Substitutions in a nanobody against a DUF3006 protein

The target was a DUF3006 domain-containing protein from Bacillota: MMESAVIDRIVDGRIAVLLVGEKQEQFLFPLEDLPKGAKEGSWLLVRIEEKKLLAAKLDEAKLAEAKKRIEAKLDRLRRRGRD

The starting nanobody, numbered sequentially rather than by an antibody scheme, was: QVQLVESGGGLVQAGGSLRLSCAVSGRIPIDLVVGWFRQAPGKEREFVAGILPRADYSYVADSAKGRFTISRDNAKNSVYLQMDSLKPEDTALYYCAAVVLRSPMRLGGPNDYDYWGQGTQVTVSS

Folding the sequences together gives this model.
């Protein structure tokens, strides 16, 4: 089963710290094991079994949702400042 | 091929402090993740704190946040757990554990660590 994850931090250009699943557990991943383009703040769908990364891909839909929420907040702040 | 030896445990009164040391020896790879775990009688092993190879990221479990600090001296091949404001519930056998980061691992998962010390006892009296 794929779990949602976000890259919290990339350390020394080599180690990604991910927050995985609903519990937001900290996992350490070698950065080279992650999809190309993964960076701090990237959302991923991952499947991890017994210390193996069975699948990983960027969750571009989750990124798009986050961008929409930020835009909505900015629009509310703009309306508040005009009112 | 990595050996871990803990030291610095002992008897201390509540509110006191101890500093645990984990001496790392053998063939020490540069990608060595080190964690501290503790186990009280009749309980499962509990994650306390972990630190990445270059000491540029560390994490302390919620039960110890604000009271414990983990640090690393790579010149001495040692990892330290500074324990302040100790409470009786901190009484446990404290273990140093390590693993070479070659695949995904749960920082707080004891089953993801390959090397273990024999433990050092910390006893906190009221």
């Amino acid at each position: 089963m794929m779990e949602s994850a976000v890259i919290d931090r990339i350390v020394d250009g080599r180690i990604a710290v991910l927050l995985v699943g609903e519990k937001q557990e900290q996992f350490l991943f070698p950065l080279e094991d992650l999809p190309k383009g993964a960076k701090e703040g990237s959302w991923l769908l991952v499947r991890i079994e017994e210390k193996k990364l069975l699948a990983a891909k960027l969750d571009e839909a989750k990124l798009a949702e986050a961008k929409k929420r930020i835009e909505a907040k900015l629009d509310r702040l703009r309306r508040r400042g005009r009112d | 091929q990595v050996q871990l030896v803990e030291s610095g445990g002992g008897l201390v009164q509540a509110g006191g402090s101890l500093r645990l040391s984990c001496a790392v020896s053998g063939r020490i790879p540069i990608d060595l993740v080190v964690g501290w775990f503790r186990q009280a009688p009749g309980k499962e092993r509990e994650f306390v704190a972990g630190i990445l190879p270059r000491a540029d990221y560390s994490y302390v479990a919620d039960s110890a946040k604000g009271r414990f600090t983990i640090s690393r001296d790579n010149a001495k091949n040692s990892v330290y757990l500074q324990m302040d404001s100790l409470k009786p519930e901190d009484t446990a056998l404290y273990y140093c554990a390590a693993v070479v980061l070659r695949s995904p691992m749960r920082l707080g998962g004891p089953n993801d660590y390959d090397y273990w010390g024999q433990g050092t006892q910390v006893t906190v009296s009221s």

All structures and changes in binding described here were computed, not measured.

Within the binder, the first substitutions, L52I, Y59R and D112S, greatly decreased predicted affinity. In CDR2, L52 had rested against target V11, I15 and L28, and Y59 against target Q26, while D112 in CDR3 had made a backbone hydrogen bond to target K51. The variant could not be placed reliably, so no single cause emerged, and the starting design remained the baseline.

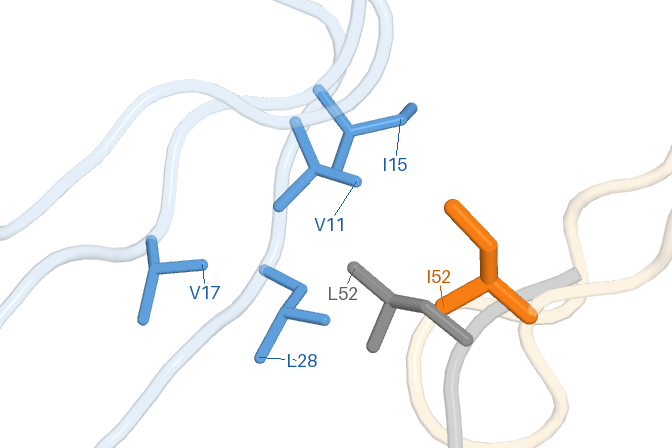
Binder L52I beside target V11, I15, V17 and L28, with the old side chain gray, the new one orange and target residues blue. Here and below, any dashes link polar atoms that lie close in one sampled model; only those that persist from model to model count as bonds in the text.

I30K in CDR1 with M105F in CDR3 strongly disfavored modelled binding. Binder I30 had lacked a steady contact, whereas M105 had lain against target L28 and shared a main-chain hydrogen bond with it. No dependable complex was available to explain the loss, and the pair was dropped.

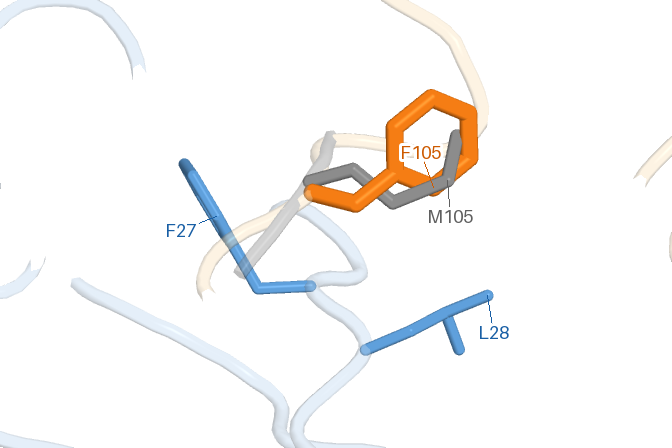
Binder M105F beside target F27 and L28.

D56P, Y57W and M105F made predicted binding stronger and became the baseline. Proline kept the contact with target V11 while removing a negative charge near target D12. Tryptophan gave up the tyrosine's contact with target R9 and hydrogen bond to Q26, but covered L28 as well as V11 and V17. Binder F105 preserved the methionine's interactions, and R54 no longer sat close to target R14. Less repulsion and better hydrophobic coverage probably both helped.

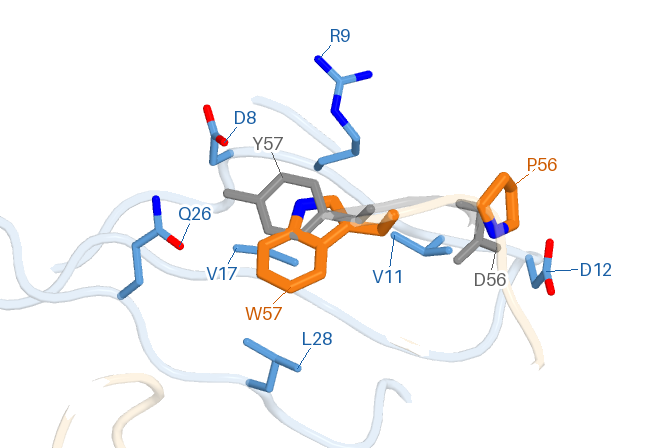
Binder Y57W and D56P among target R9, V11, D12, V17, Q26 and L28.

The computed consequence of L101F and D112E in CDR3 was greatly weakened binding. Phenylalanine added target F29 to the leucine's partners, I15, L28 and P30, but binder positions 103 and 112 lost their hydrogen bonds to target K51. Binder P56 also left target V11, and W57 left L28, suggesting that the larger side chains had shifted the whole fit. Neither was kept.

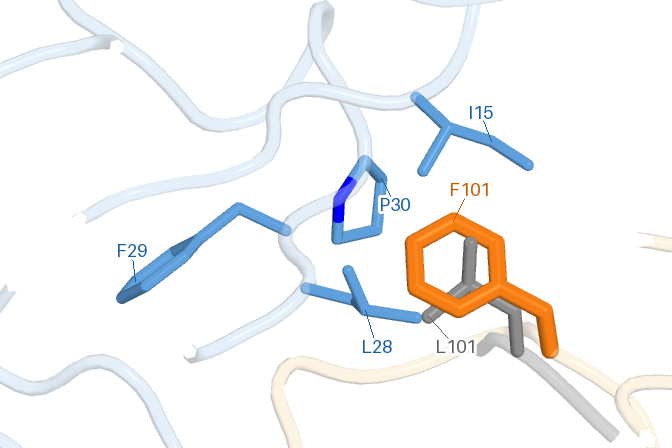
Binder L101F with target I15, L28, F29 and P30.

The variant carrying Y59S, P104Y and R106M was predicted to be affinity-lowering and was set aside. Binder Y104 reached well beyond the proline's partners, target F29 and L53, and hydrogen-bonded to the backbone of K51 through L53, while S59 bonded to target Q26. However, methionine could not replace the salt bridge from R106 to target E25, and binder S103 and D112 lost their bonds to K51. Those losses may have outweighed the added packing.

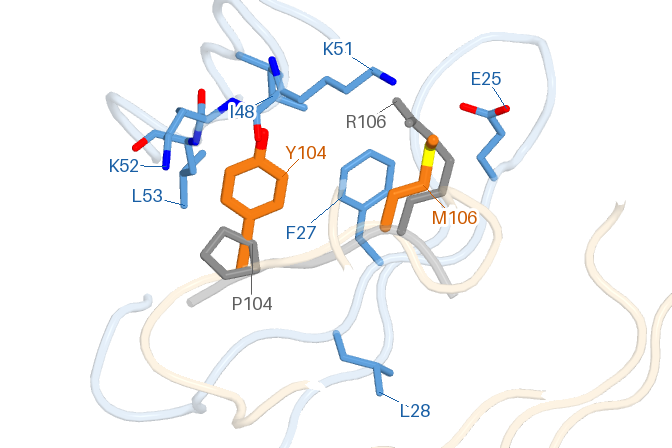
Binder P104Y and R106M with target E25, F27, I48 and K51 through L53.

Together, Y59M and D112Y sharply decreased the binder's expected affinity. They replaced an aromatic ring lying against target Q26 and an acid beside the positive target K51. Either could have mattered, but the new contacts were too uncertain to read, and the baseline stood.

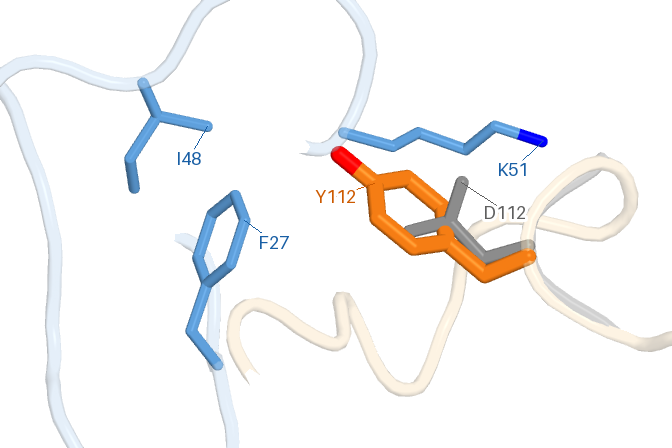
Binder D112Y near target F27, I48 and K51.

S103T, F105W and D112N, all within CDR3, heavily disfavored predicted binding and were discarded. Binder S103 and D112 had hydrogen-bonded to target K51, and F105 to L28. Extra bulk or the lost charge may have unsettled the loop, although no trustworthy placement showed this.

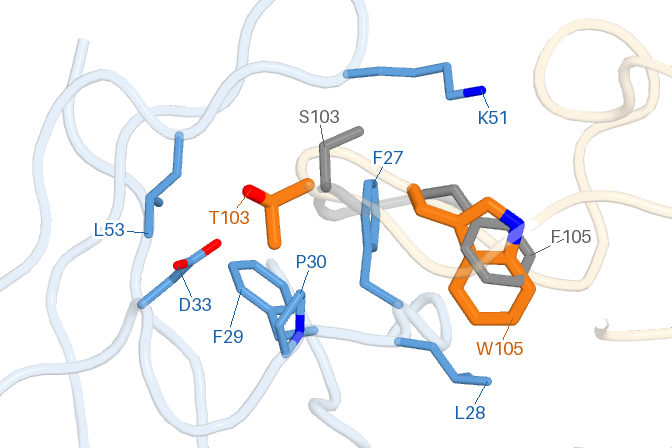
Binder F105W and S103T, laid onto the earlier design's pose, near target F27, L28, P30 and K51.

In the next step, L52W and D112L made computed binding much weaker. Binder L52 had touched target I15, where an indole may have been too large, and leucine at 112 removed the charge complementing target K51. The variant found no convincing orientation, and the baseline was unchanged.

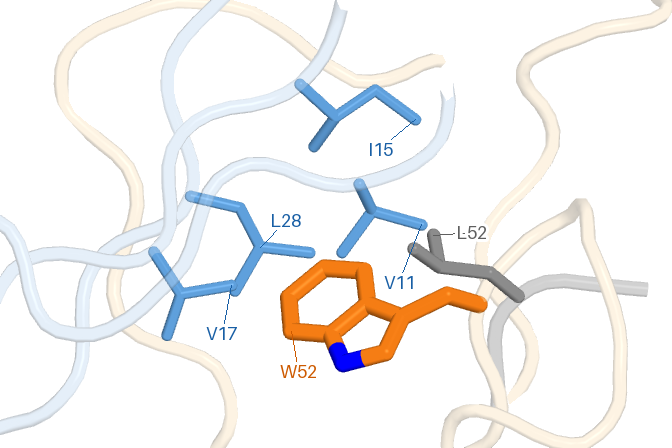
Binder L52W, laid onto the earlier design's pose, near target V11, I15, V17 and L28.

The predicted consequence of I30K and S103G was strengthened binding, and both were carried forward. Where I30 had only grazed target R14, K30 lay against it and made a backbone hydrogen bond, despite their like charges. G103 lost the serine's bond to the target K51 backbone and merely brushed L28, P30, D33 and K51. The new CDR1 contact or glycine's backbone freedom could have compensated. Like M105F, I30K had fared differently in different company.

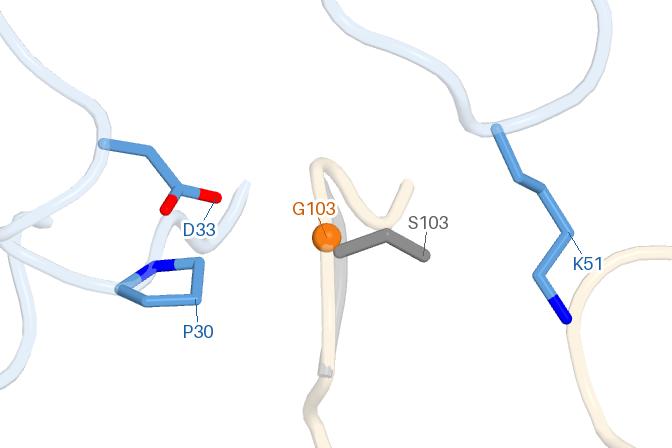
Binder S103G near target P30, D33 and K51.

The CDR2 variant with A55R and W57H was modelled as affinity-lowering and was not retained. Unlike the loosely engaged alanine, R55 formed a salt bridge with target D12. Yet the smaller, more polar histidine held only target V11, releasing V17 and L28, and binder K30 lost its bond to target R14. An added ion pair apparently could not pay for these losses.

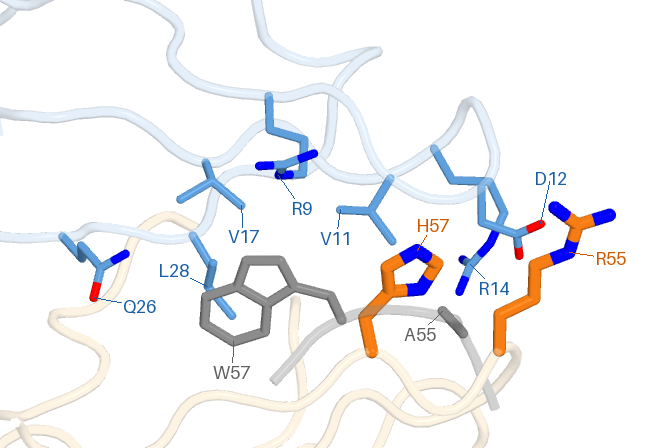
Binder W57H and A55R with target V11, D12, R14, V17 and L28.

Within the binder, A55G, F105I and R106P greatly decreased predicted affinity, leaving the baseline in place. A55 had made little contact, but F105 had paired with target L28, and R106 had engaged E25 and F27. Proline cannot form the salt bridge and might distort the neighboring backbone pairing, though the complex was too uncertain to confirm that.

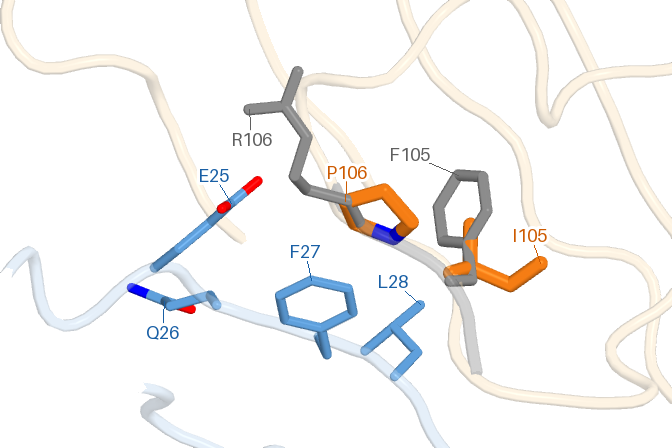
Binder R106P and F105I along target E25 through L28.

D31N in CDR1 with F105M in CDR3 favored computed binding and gave the new baseline. Asparagine exchanged the aspartate's salt bridge to target R14 for a hydrogen bond. The restored methionine kept the same packing and main-chain bond with target L28. These contacts did not explain the gain or show which substitution supplied it.

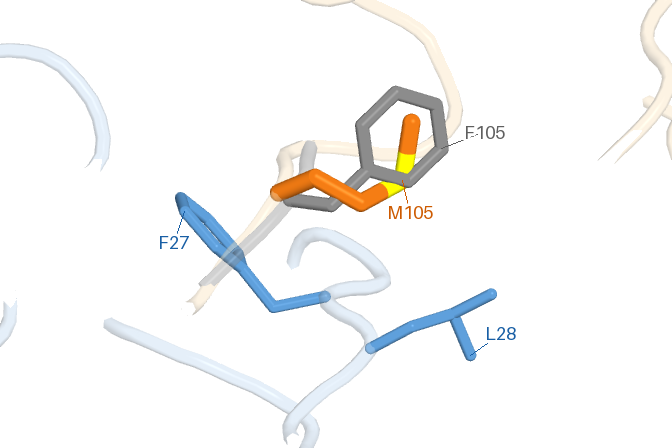
Binder F105M beside target F27 and L28.

P104Q and D112N made predicted binding far weaker, and neither was adopted. By now binder P104 nestled among target F29, I48, K51, K52 and L53, a partly hydrophobic site that probably suited a compact ring better than a flexible amide. Asparagine also neutralized the acid beside target K51. No reliable arrangement emerged to separate these effects.

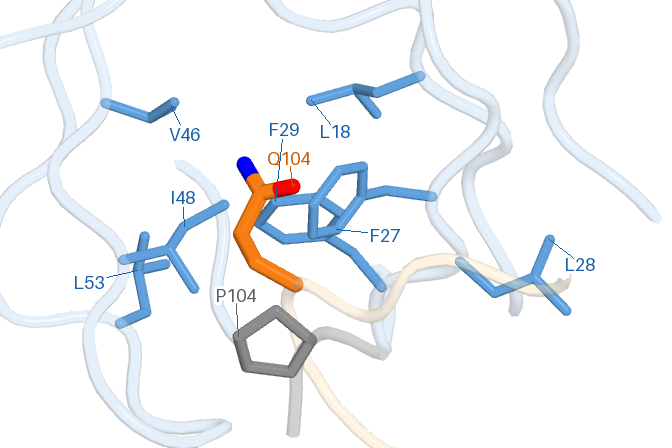
Binder P104Q, laid onto the earlier design's pose, near target F27, F29, I48 and L53.

The modelled consequence of N31W, P56V and R106F was severely weakened binding, so the baseline held. Valine retained the proline's contacts with target V11 and D12. W31 traded a hydrogen bond to target R14 for packing against R14 and I15, and F106 still touched target E25 and F27 but lacked the salt bridge. Binder K30 and R54 also lost their backbone bonds to R14. These polar losses plausibly dominated, although R54 gained a salt bridge to target D12.

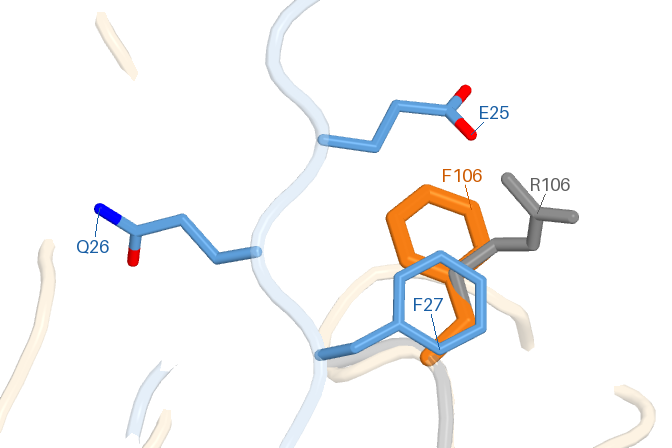
Binder R106F with target E25, Q26 and F27.

The variant with L52Q and M105L was predicted to be affinity-lowering and was dropped. L105 reproduced the methionine's interactions with target L28, but Q52 only skimmed target I15, which the leucine had pressed against. Binder K30 and R54 lost their backbone bonds to target R14, and W57 left V17, suggesting a loosening around CDR1 and CDR2.

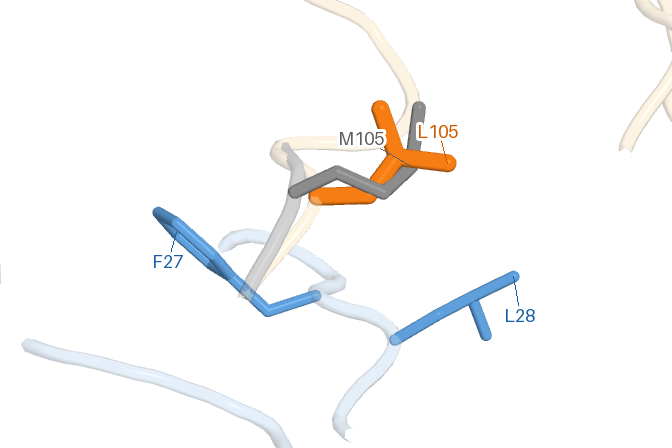
Binder M105L beside target F27 and L28.

Together, N31I, R106N and L107R steeply decreased expected affinity and were rejected. They removed the side chains bonded to target R14 and E25, and put a charge where binder L107 had lain against target Q26, paired backbone to backbone. Lost polar anchors were a plausible cause, but the variant could not be positioned with confidence.

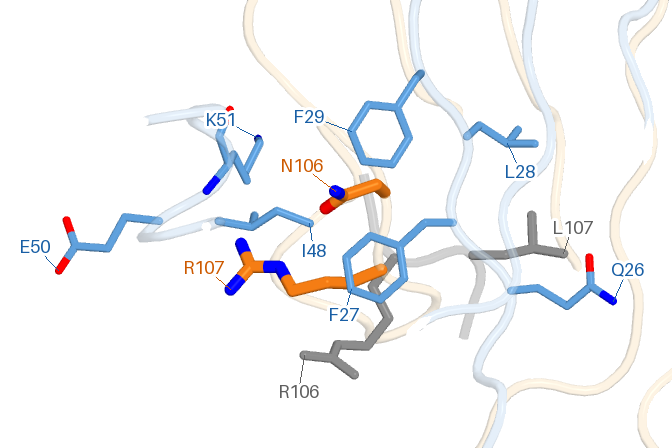
Binder L107R and R106N, laid onto the earlier design's pose, near target Q26, F27, L28 and K51.

The best design carried I30K, D31N, D56P, Y57W and S103G, with position 105 back at methionine. Its interface was confidently modelled, and its predicted binding was far better than that of the start. Its sequence was: QVQLVESGGGLVQAGGSLRLSCAVSGRIPKNLVVGWFRQAPGKEREFVAGILPRAPWSYVADSAKGRFTISRDNAKNSVYLQMDSLKPEDTALYYCAAVVLRGPMRLGGPNDYDYWGQGTQVTVSS

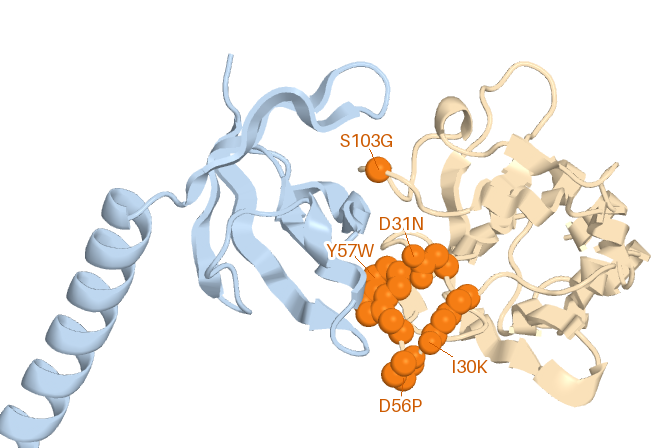
The whole final complex, with the target pale blue, the binder pale orange and side chains that differ from the start as orange spheres.

Against this target, the predictions favored a CDR3 whose backbone paired with target L28 and Q26 through binder M105 and L107. Around that pairing they favored leucine at 101 over target I15, L28 and P30, glycine at 103, and compact proline at 104 against target F29, I48 and L53. Complementary charges flanked it, with binder R106 at target E25, and binder D112 and D114 at target K51. In CDR2 they favored leucine at 52 on target I15, uncharged proline at 56 near D12, a broad aromatic at 57 across V11, V17 and L28, and tyrosine at 59 on Q26. Target R14 was best met by hydrogen bonds from binder N31 and the backbones of K30 and R54.

The predictions disfavored every combination that replaced binder L52, Y59, P104, R106 or D112, and generally those that gained packing at the expense of bonds to target R14, E25 or K51. Because substitutions always came in groups, these preferences are inferences about combinations rather than isolated effects of any one residue.